The binder, a nanobody, covered a largely hydrophobic surface of the quinol monooxygenase YgiN from Microbulbifer, where helices, strands and a loop come together.

Target sequence: MDGYTVSVVFEANNDQVEEMEEVVKDVYLPSIRESGMREYRWYRSRQNPNTFLLFMTWDSQAAFQAHVNTPHIQKAEADFVSKGILVKPAPESYWQYIKP

Starting nanobody: QVQLQESGGGLVQAGGSLRLSCAGSGRTFTKLVVAWFRQAPGKEREFVSSITWDGSAIVYRDSVKGRFTIARDNAANAVYLQMNSLKPEDTAVYYCAAFRVFAPQAYWGQGTQVTVSS

Predicted structure:
Amino acid sequence: MDGYTVSVVFEANNDQVEEMEEVVKDVYLPSIRESGMREYRWYRSRQNPNTFLLFMTWDSQAAFQAHVNTPHIQKAEADFVSKGILVKPAPESYWQYIKP
Amino acid sequence: QVQLQESGGGLVQAGGSLRLSCAGSGRTFTKLVVAWFRQAPGKEREFVSSITWDGSAIVYRDSVKGRFTIARDNAANAVYLQMNSLKPEDTAVYYCAAFRVFAPQAYWGQGTQVTVSS
């Protein structure tokens, strides 16, 4: 019911917003097809156009860990590094649902 | 669980060289991106260099290109930063970090001081 909710913030370099959007497209469809996926949404910051948020919910921590280890995510990690998109590690962001 | 420890810092004259080491613990260290950051007093922490788990992709901050070389030895559970042609502006505490790009958890070392005198 509650699921395992994770958010990750990405900081693209000034010239690489389009490259970041390509990575978003490349990972989206394979990710929503994974077992245990509940929610997988990408957002852009309204305040900083180079900042992206991935907000996701998985059936379990194990499903999230499996996601991180898929070939499509590992390729995206290598693309981030090779293209110089990654500037700093994101802050830790794990969330618990609060049911009203 | 991953723990990181930096070593190899010290005092060196401008034009000199130092080699920093980032020793990782835990079996997952070899699956992580590793990056070096540095922080001078009164300044924000800044990116220096990064390397993928398999060494296939490497990035350098522009101001260190051609002077610094990052390398990884997964058999030794270690990442190195060779720093040549050091300048006073390279003076900082150097930190290694290990992480997965698509996960929020990052592991940090405690830092090693590098001081470059003119």

Numbering runs sequentially along each chain, without an antibody scheme. All structures and outcomes here were computed, and none was measured.

The first variant changed F to Y at position 99 in CDR3, where F99 lay against target L86 and P89. It was predicted to enhance affinity and was kept. The tyrosine met target V87 instead; its hydroxyl may suit the edge of this loop, though no new hydrogen bond appeared.

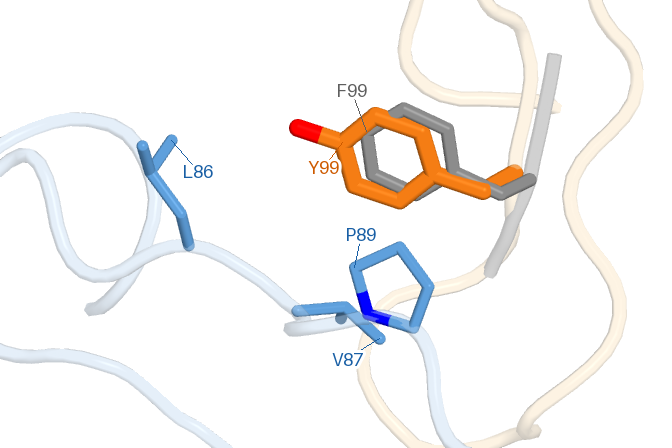
F to Y at position 99 near target L86, V87 and P89, with the old side chain gray, the new one orange and target residues blue. Throughout, dashed lines are the polar contacts of just the one model drawn; some don't hold up in repeat predictions, and the text doesn't count them.

Next came A to M at position 57 and V to Y at position 59, both in CDR2, with A to K at position 103 in CDR3. A57 had touched target A78, V81 and S82, V59 had touched S82, and A103 had grazed V8 and F64. Predicted recognition was much poorer than in the best design so far. The binder shifted: M57 kept only target S82, Y59 spread over S82, K83 and G84, and K103 formed a salt bridge with E92. The added bulk may have displaced it, but no single mutation could be blamed.

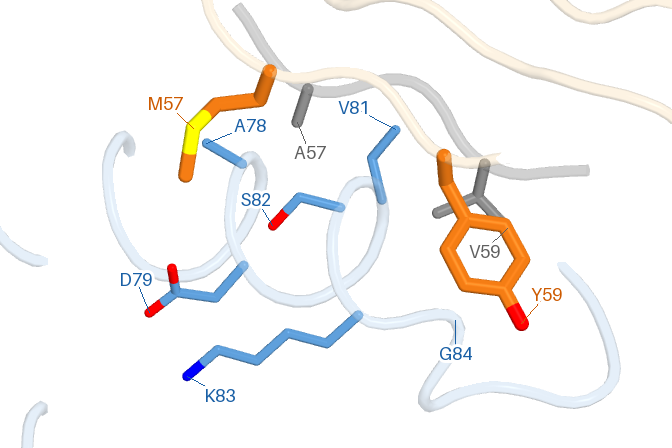
V to Y at position 59 and A to M at position 57, beside target A78 and V81 through G84.

Three CDR3 mutations followed: R to V at position 100, F to D at position 102 and P to V at position 104. R100 had hydrogen-bonded to target N69 and the V68 backbone and paired with E77. F102 had filled a pocket including target F10, W42, I73 and F80, and P104 had rested on V6, S93 and Y94. Together they appeared to compromise predicted binding severely, and no reliable pose emerged. Losing a salt bridge while putting a charge into a hydrophobic pocket was a plausible cause.

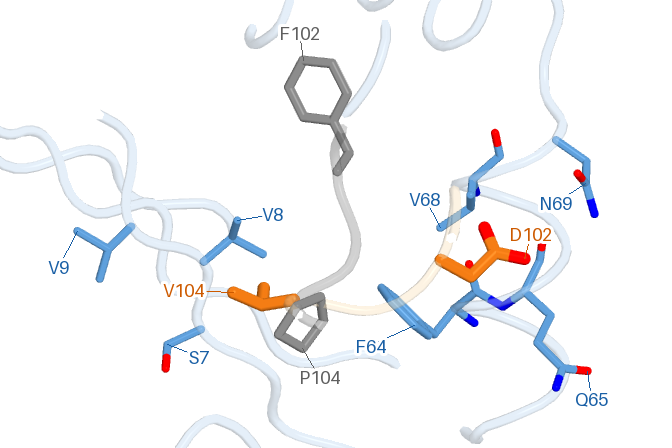
F to D at position 102 and P to V at position 104, overlaid on the earlier pose near target V8, F64 and V68.

Another variant changed V to I at position 101, where valine touched target E77 and F80 and made a backbone hydrogen bond to E77. Computed affinity fell. Isoleucine kept those contacts and added target F10 and V87, while binder Y99 lost V87. The two side chains may have competed for space.

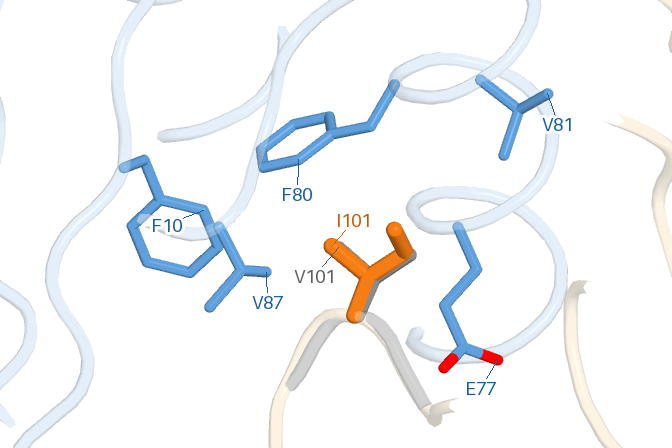
V to I at position 101 among target F10, E77, F80 and V87.

In CDR2, T to P at position 52 replaced a residue lying on target A78 and V81. Predicted recognition was far poorer, and the binder could not be placed with confidence. Proline lacks both a hydroxyl and a backbone NH, so it may have distorted the loop.

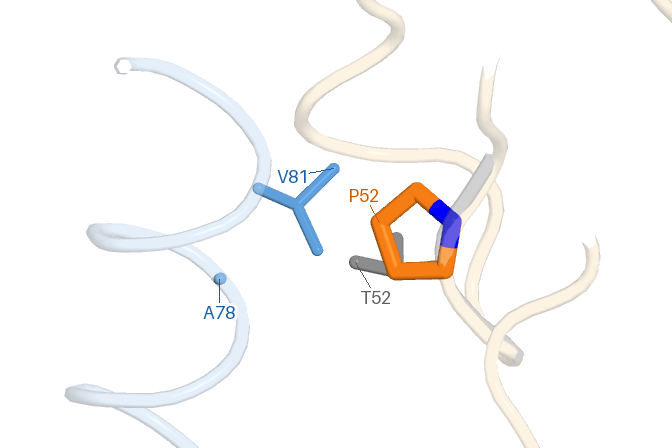
T to P at position 52, overlaid on the earlier pose by target A78 and V81.

F to Y at position 102 added a hydroxyl to the ring enclosed by target F10, V27, W42, I73, A76, E77 and F80. This appeared to weaken modelled binding greatly, leaving no dependable pose. The pocket probably had little room for a polar group.

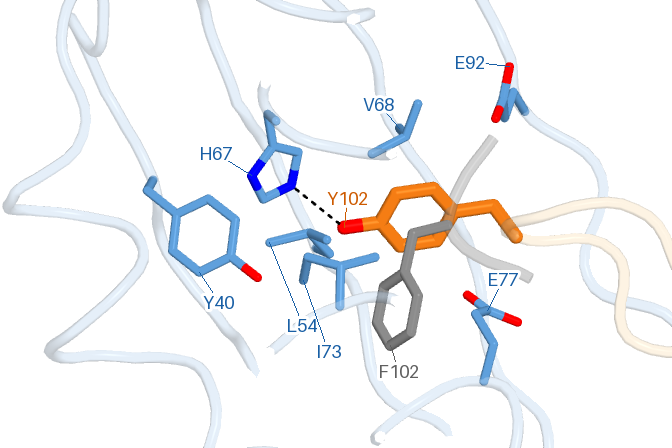
F to Y at position 102 with target Y40, L54, I73 and E77.

R to K at position 100 kept the positive charge on the residue linking target V68, N69 and E77. The predicted result was a large loss of affinity, with the complex left uncertain. Lysine likely could not match the reach and multiple hydrogen bonds of arginine's guanidinium group.

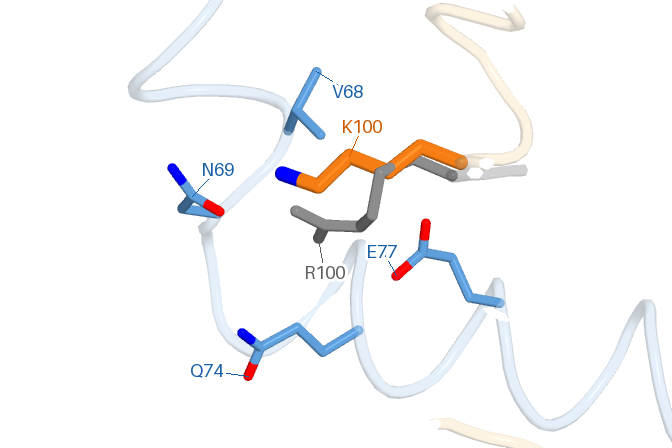
R to K at position 100, overlaid on the earlier pose near target V68, N69 and E77.

T to S at position 52 removed a methyl group from the side chain touching target A78 and V81. Computed recognition fell far below that of the best design so far, and no convincing pose was found. Since serine keeps the hydroxyl, threonine's methyl and branched shape seemed to matter.

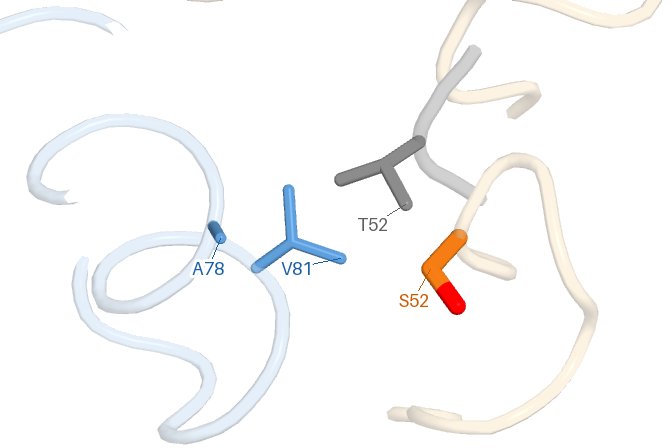
T to S at position 52 beside target A78 and V81.

The next variant combined V to I at position 33 in CDR1, V to I at position 101 and Q to R at position 105. V33 had touched target V81, V101 had touched E77 and F80, and Q105 had only brushed Y94. The set appeared to boost predicted binding, and all three were carried forward. I33 stayed on target V81, I101 added F10, R105 formed a salt bridge with E92, and binder Y99 moved from V87 to P89. The salt bridge may have helped, especially as I101 alone had been unfavorable, but its effect was not isolated.

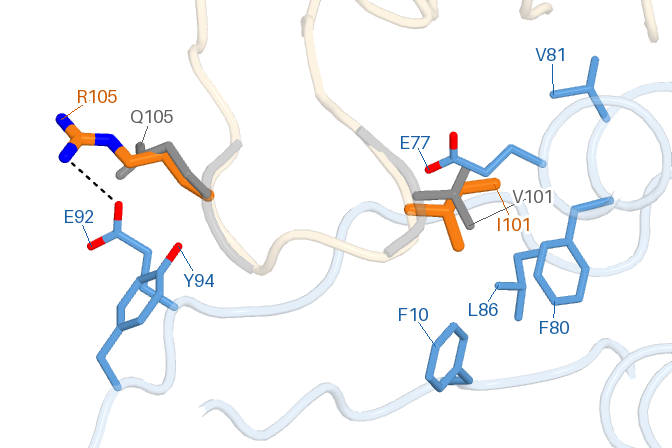
V to I at position 101 and Q to R at position 105, with target F10, F80, E92 and Y94.

A to Y at position 57 enlarged a small residue tucked against target A78, V81 and S82. Modelled affinity dropped steeply, and the binder's placement became unreliable. The ring was probably too big for a spot so near the helix, as methionine may have been.

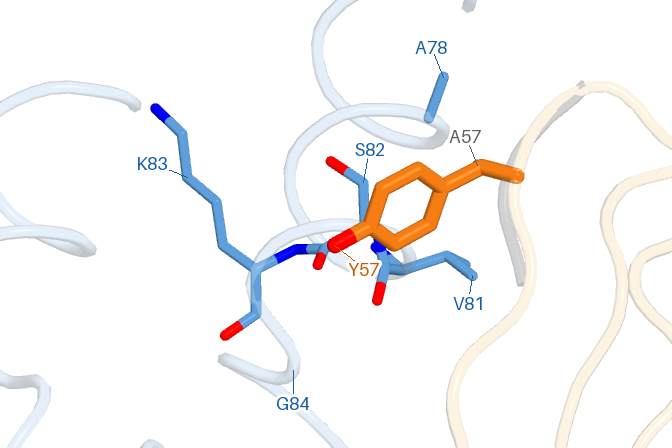
A to Y at position 57, overlaid on the earlier pose near target A78, V81 and S82.

A to I at position 103 replaced a side chain that scarcely reached target F64 and V68. Predicted recognition improved, and this became the best design so far. Isoleucine settled against both residues, presumably filling a hydrophobic gap, although binder R100 lost its side-chain packing against V68.

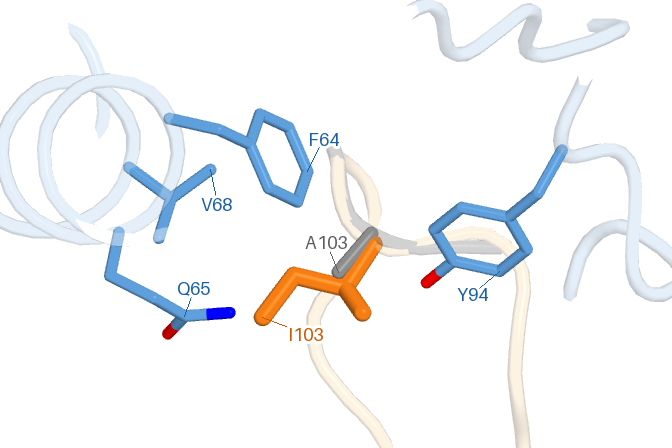
A to I at position 103 facing target F64 and V68.

Y to F at position 99, I to A at position 103 and R to L at position 105 were then tried together. The old residues had contacted target P89, the F64 and V68 pair, and E92, respectively. Binding appeared badly compromised in the prediction. F99 still met target P89, but A103 hardly reached its partners, L105 had no stable contact, and binder P104 lost target V8. Reversing two earlier gains and removing a salt bridge probably added up.

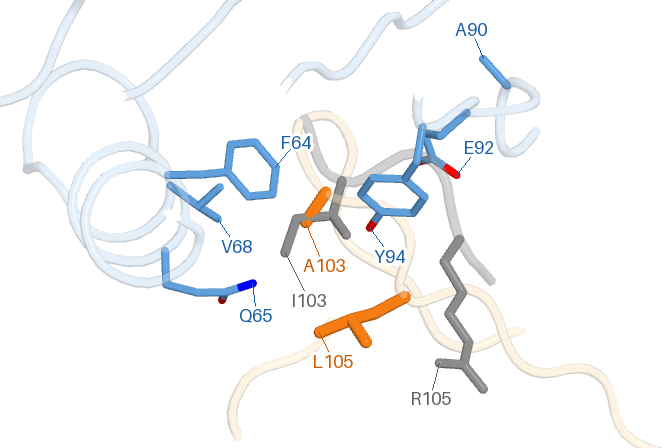
I to A at position 103 and R to L at position 105, near target F64, V68 and E92.

T to D at position 52 put a charge where threonine met target A78 and V81. The mutation was predicted to reduce affinity sharply. Aspartate kept only V81, while binder W53 traded target Q74 for A78 and binder V59 lost V81. Like proline and serine, it presumably could not reproduce threonine's fit.

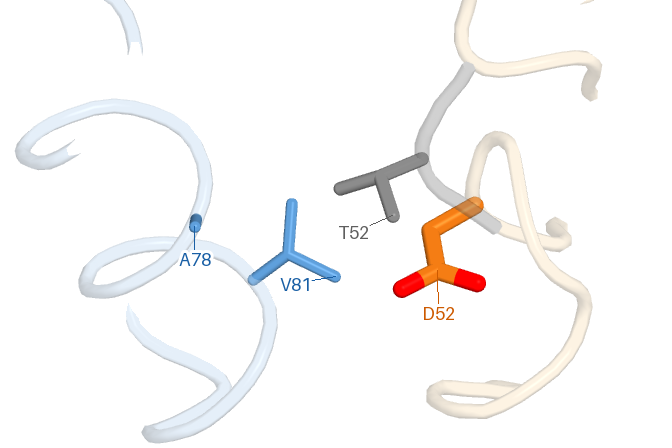
T to D at position 52 next to target A78 and V81.

I to F at position 58 altered a CDR2 residue that only skimmed target V81 and S82. Computed recognition was better than in the best design so far, and the mutation was retained. Phenylalanine was just as peripheral, so the contacts did not explain the gain.

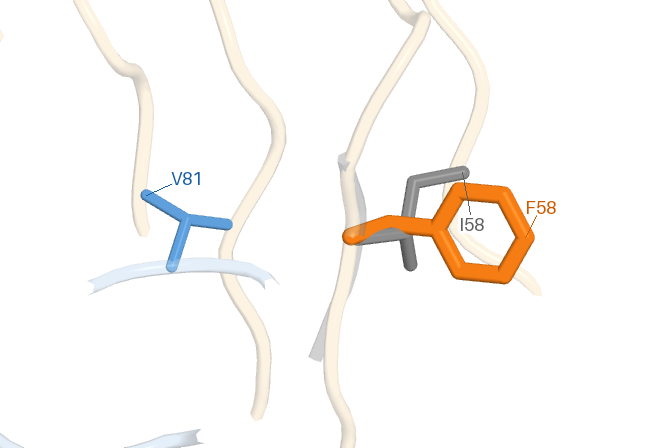
I to F at position 58 near target V81.

P to A at position 104 removed a ring that lay across target V6, V8, E92, S93 and Y94. This appeared to damage predicted binding heavily. Alanine kept a backbone hydrogen bond with target E92 but touched only P91 and E92. Proline probably both covered the strands and stiffened CDR3.

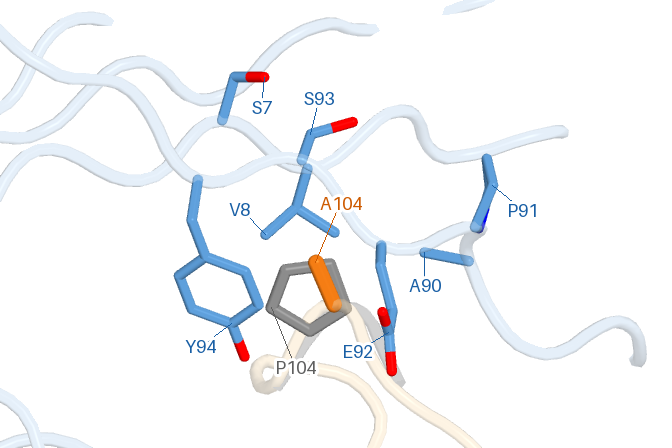
P to A at position 104 with target V8 and P91 through Y94.

A further variant changed F to T at position 58, I to E at position 103 and R to Q at position 105. F58 had been near target V81 and S82, I103 against F64 and V68, and R105 paired with E92. Expected affinity was much lower. T58 made no lasting contact, E103 put a charge against the same hydrophobic pair, and Q105 gave up the salt bridge. Any of these could have contributed.

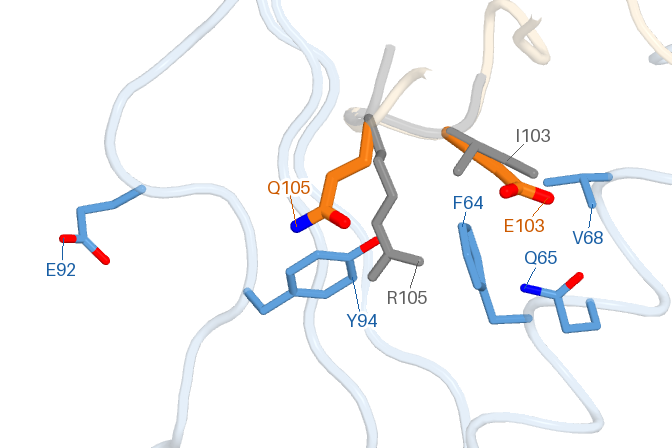
I to E at position 103 and R to Q at position 105, near target F64, V68 and E92.

The best design overall carried I33, F58, Y99, I101, I103 and R105. It had a confidently modelled interface and was predicted to bind far better than the starting nanobody.

Final nanobody: QVQLQESGGGLVQAGGSLRLSCAGSGRTFTKLIVAWFRQAPGKEREFVSSITWDGSAFVYRDSVKGRFTIARDNAANAVYLQMNSLKPEDTAVYYCAAYRIFIPRAYWGQGTQVTVSS

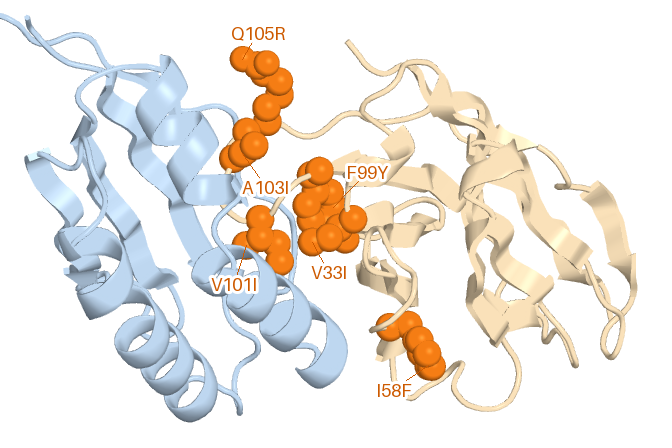
The final complex, with the target pale blue, the binder pale orange and side chains that differ from the start as orange spheres.

Against this target, the predictions favored a CDR3 with hydrophobic side chains at its center and arginines on either side. Binder F102 filled the pocket around target F10, W42 and F80, I103 covered F64 and V68, and P104 lay on the strands. R100 engaged target V68, N69 and E77, while R105, never tested alone, paired with E92. Tyrosine was preferred at position 99, and I101 was favored only alongside other mutations. In CDR2, the predictions favored threonine at 52 and a small residue at 57 against the target's V81 helix, plus phenylalanine at 58 for unclear reasons. They argued against polar groups at 102, charges at 103, bulk at 57, and even conservative swaps at 52 and 100.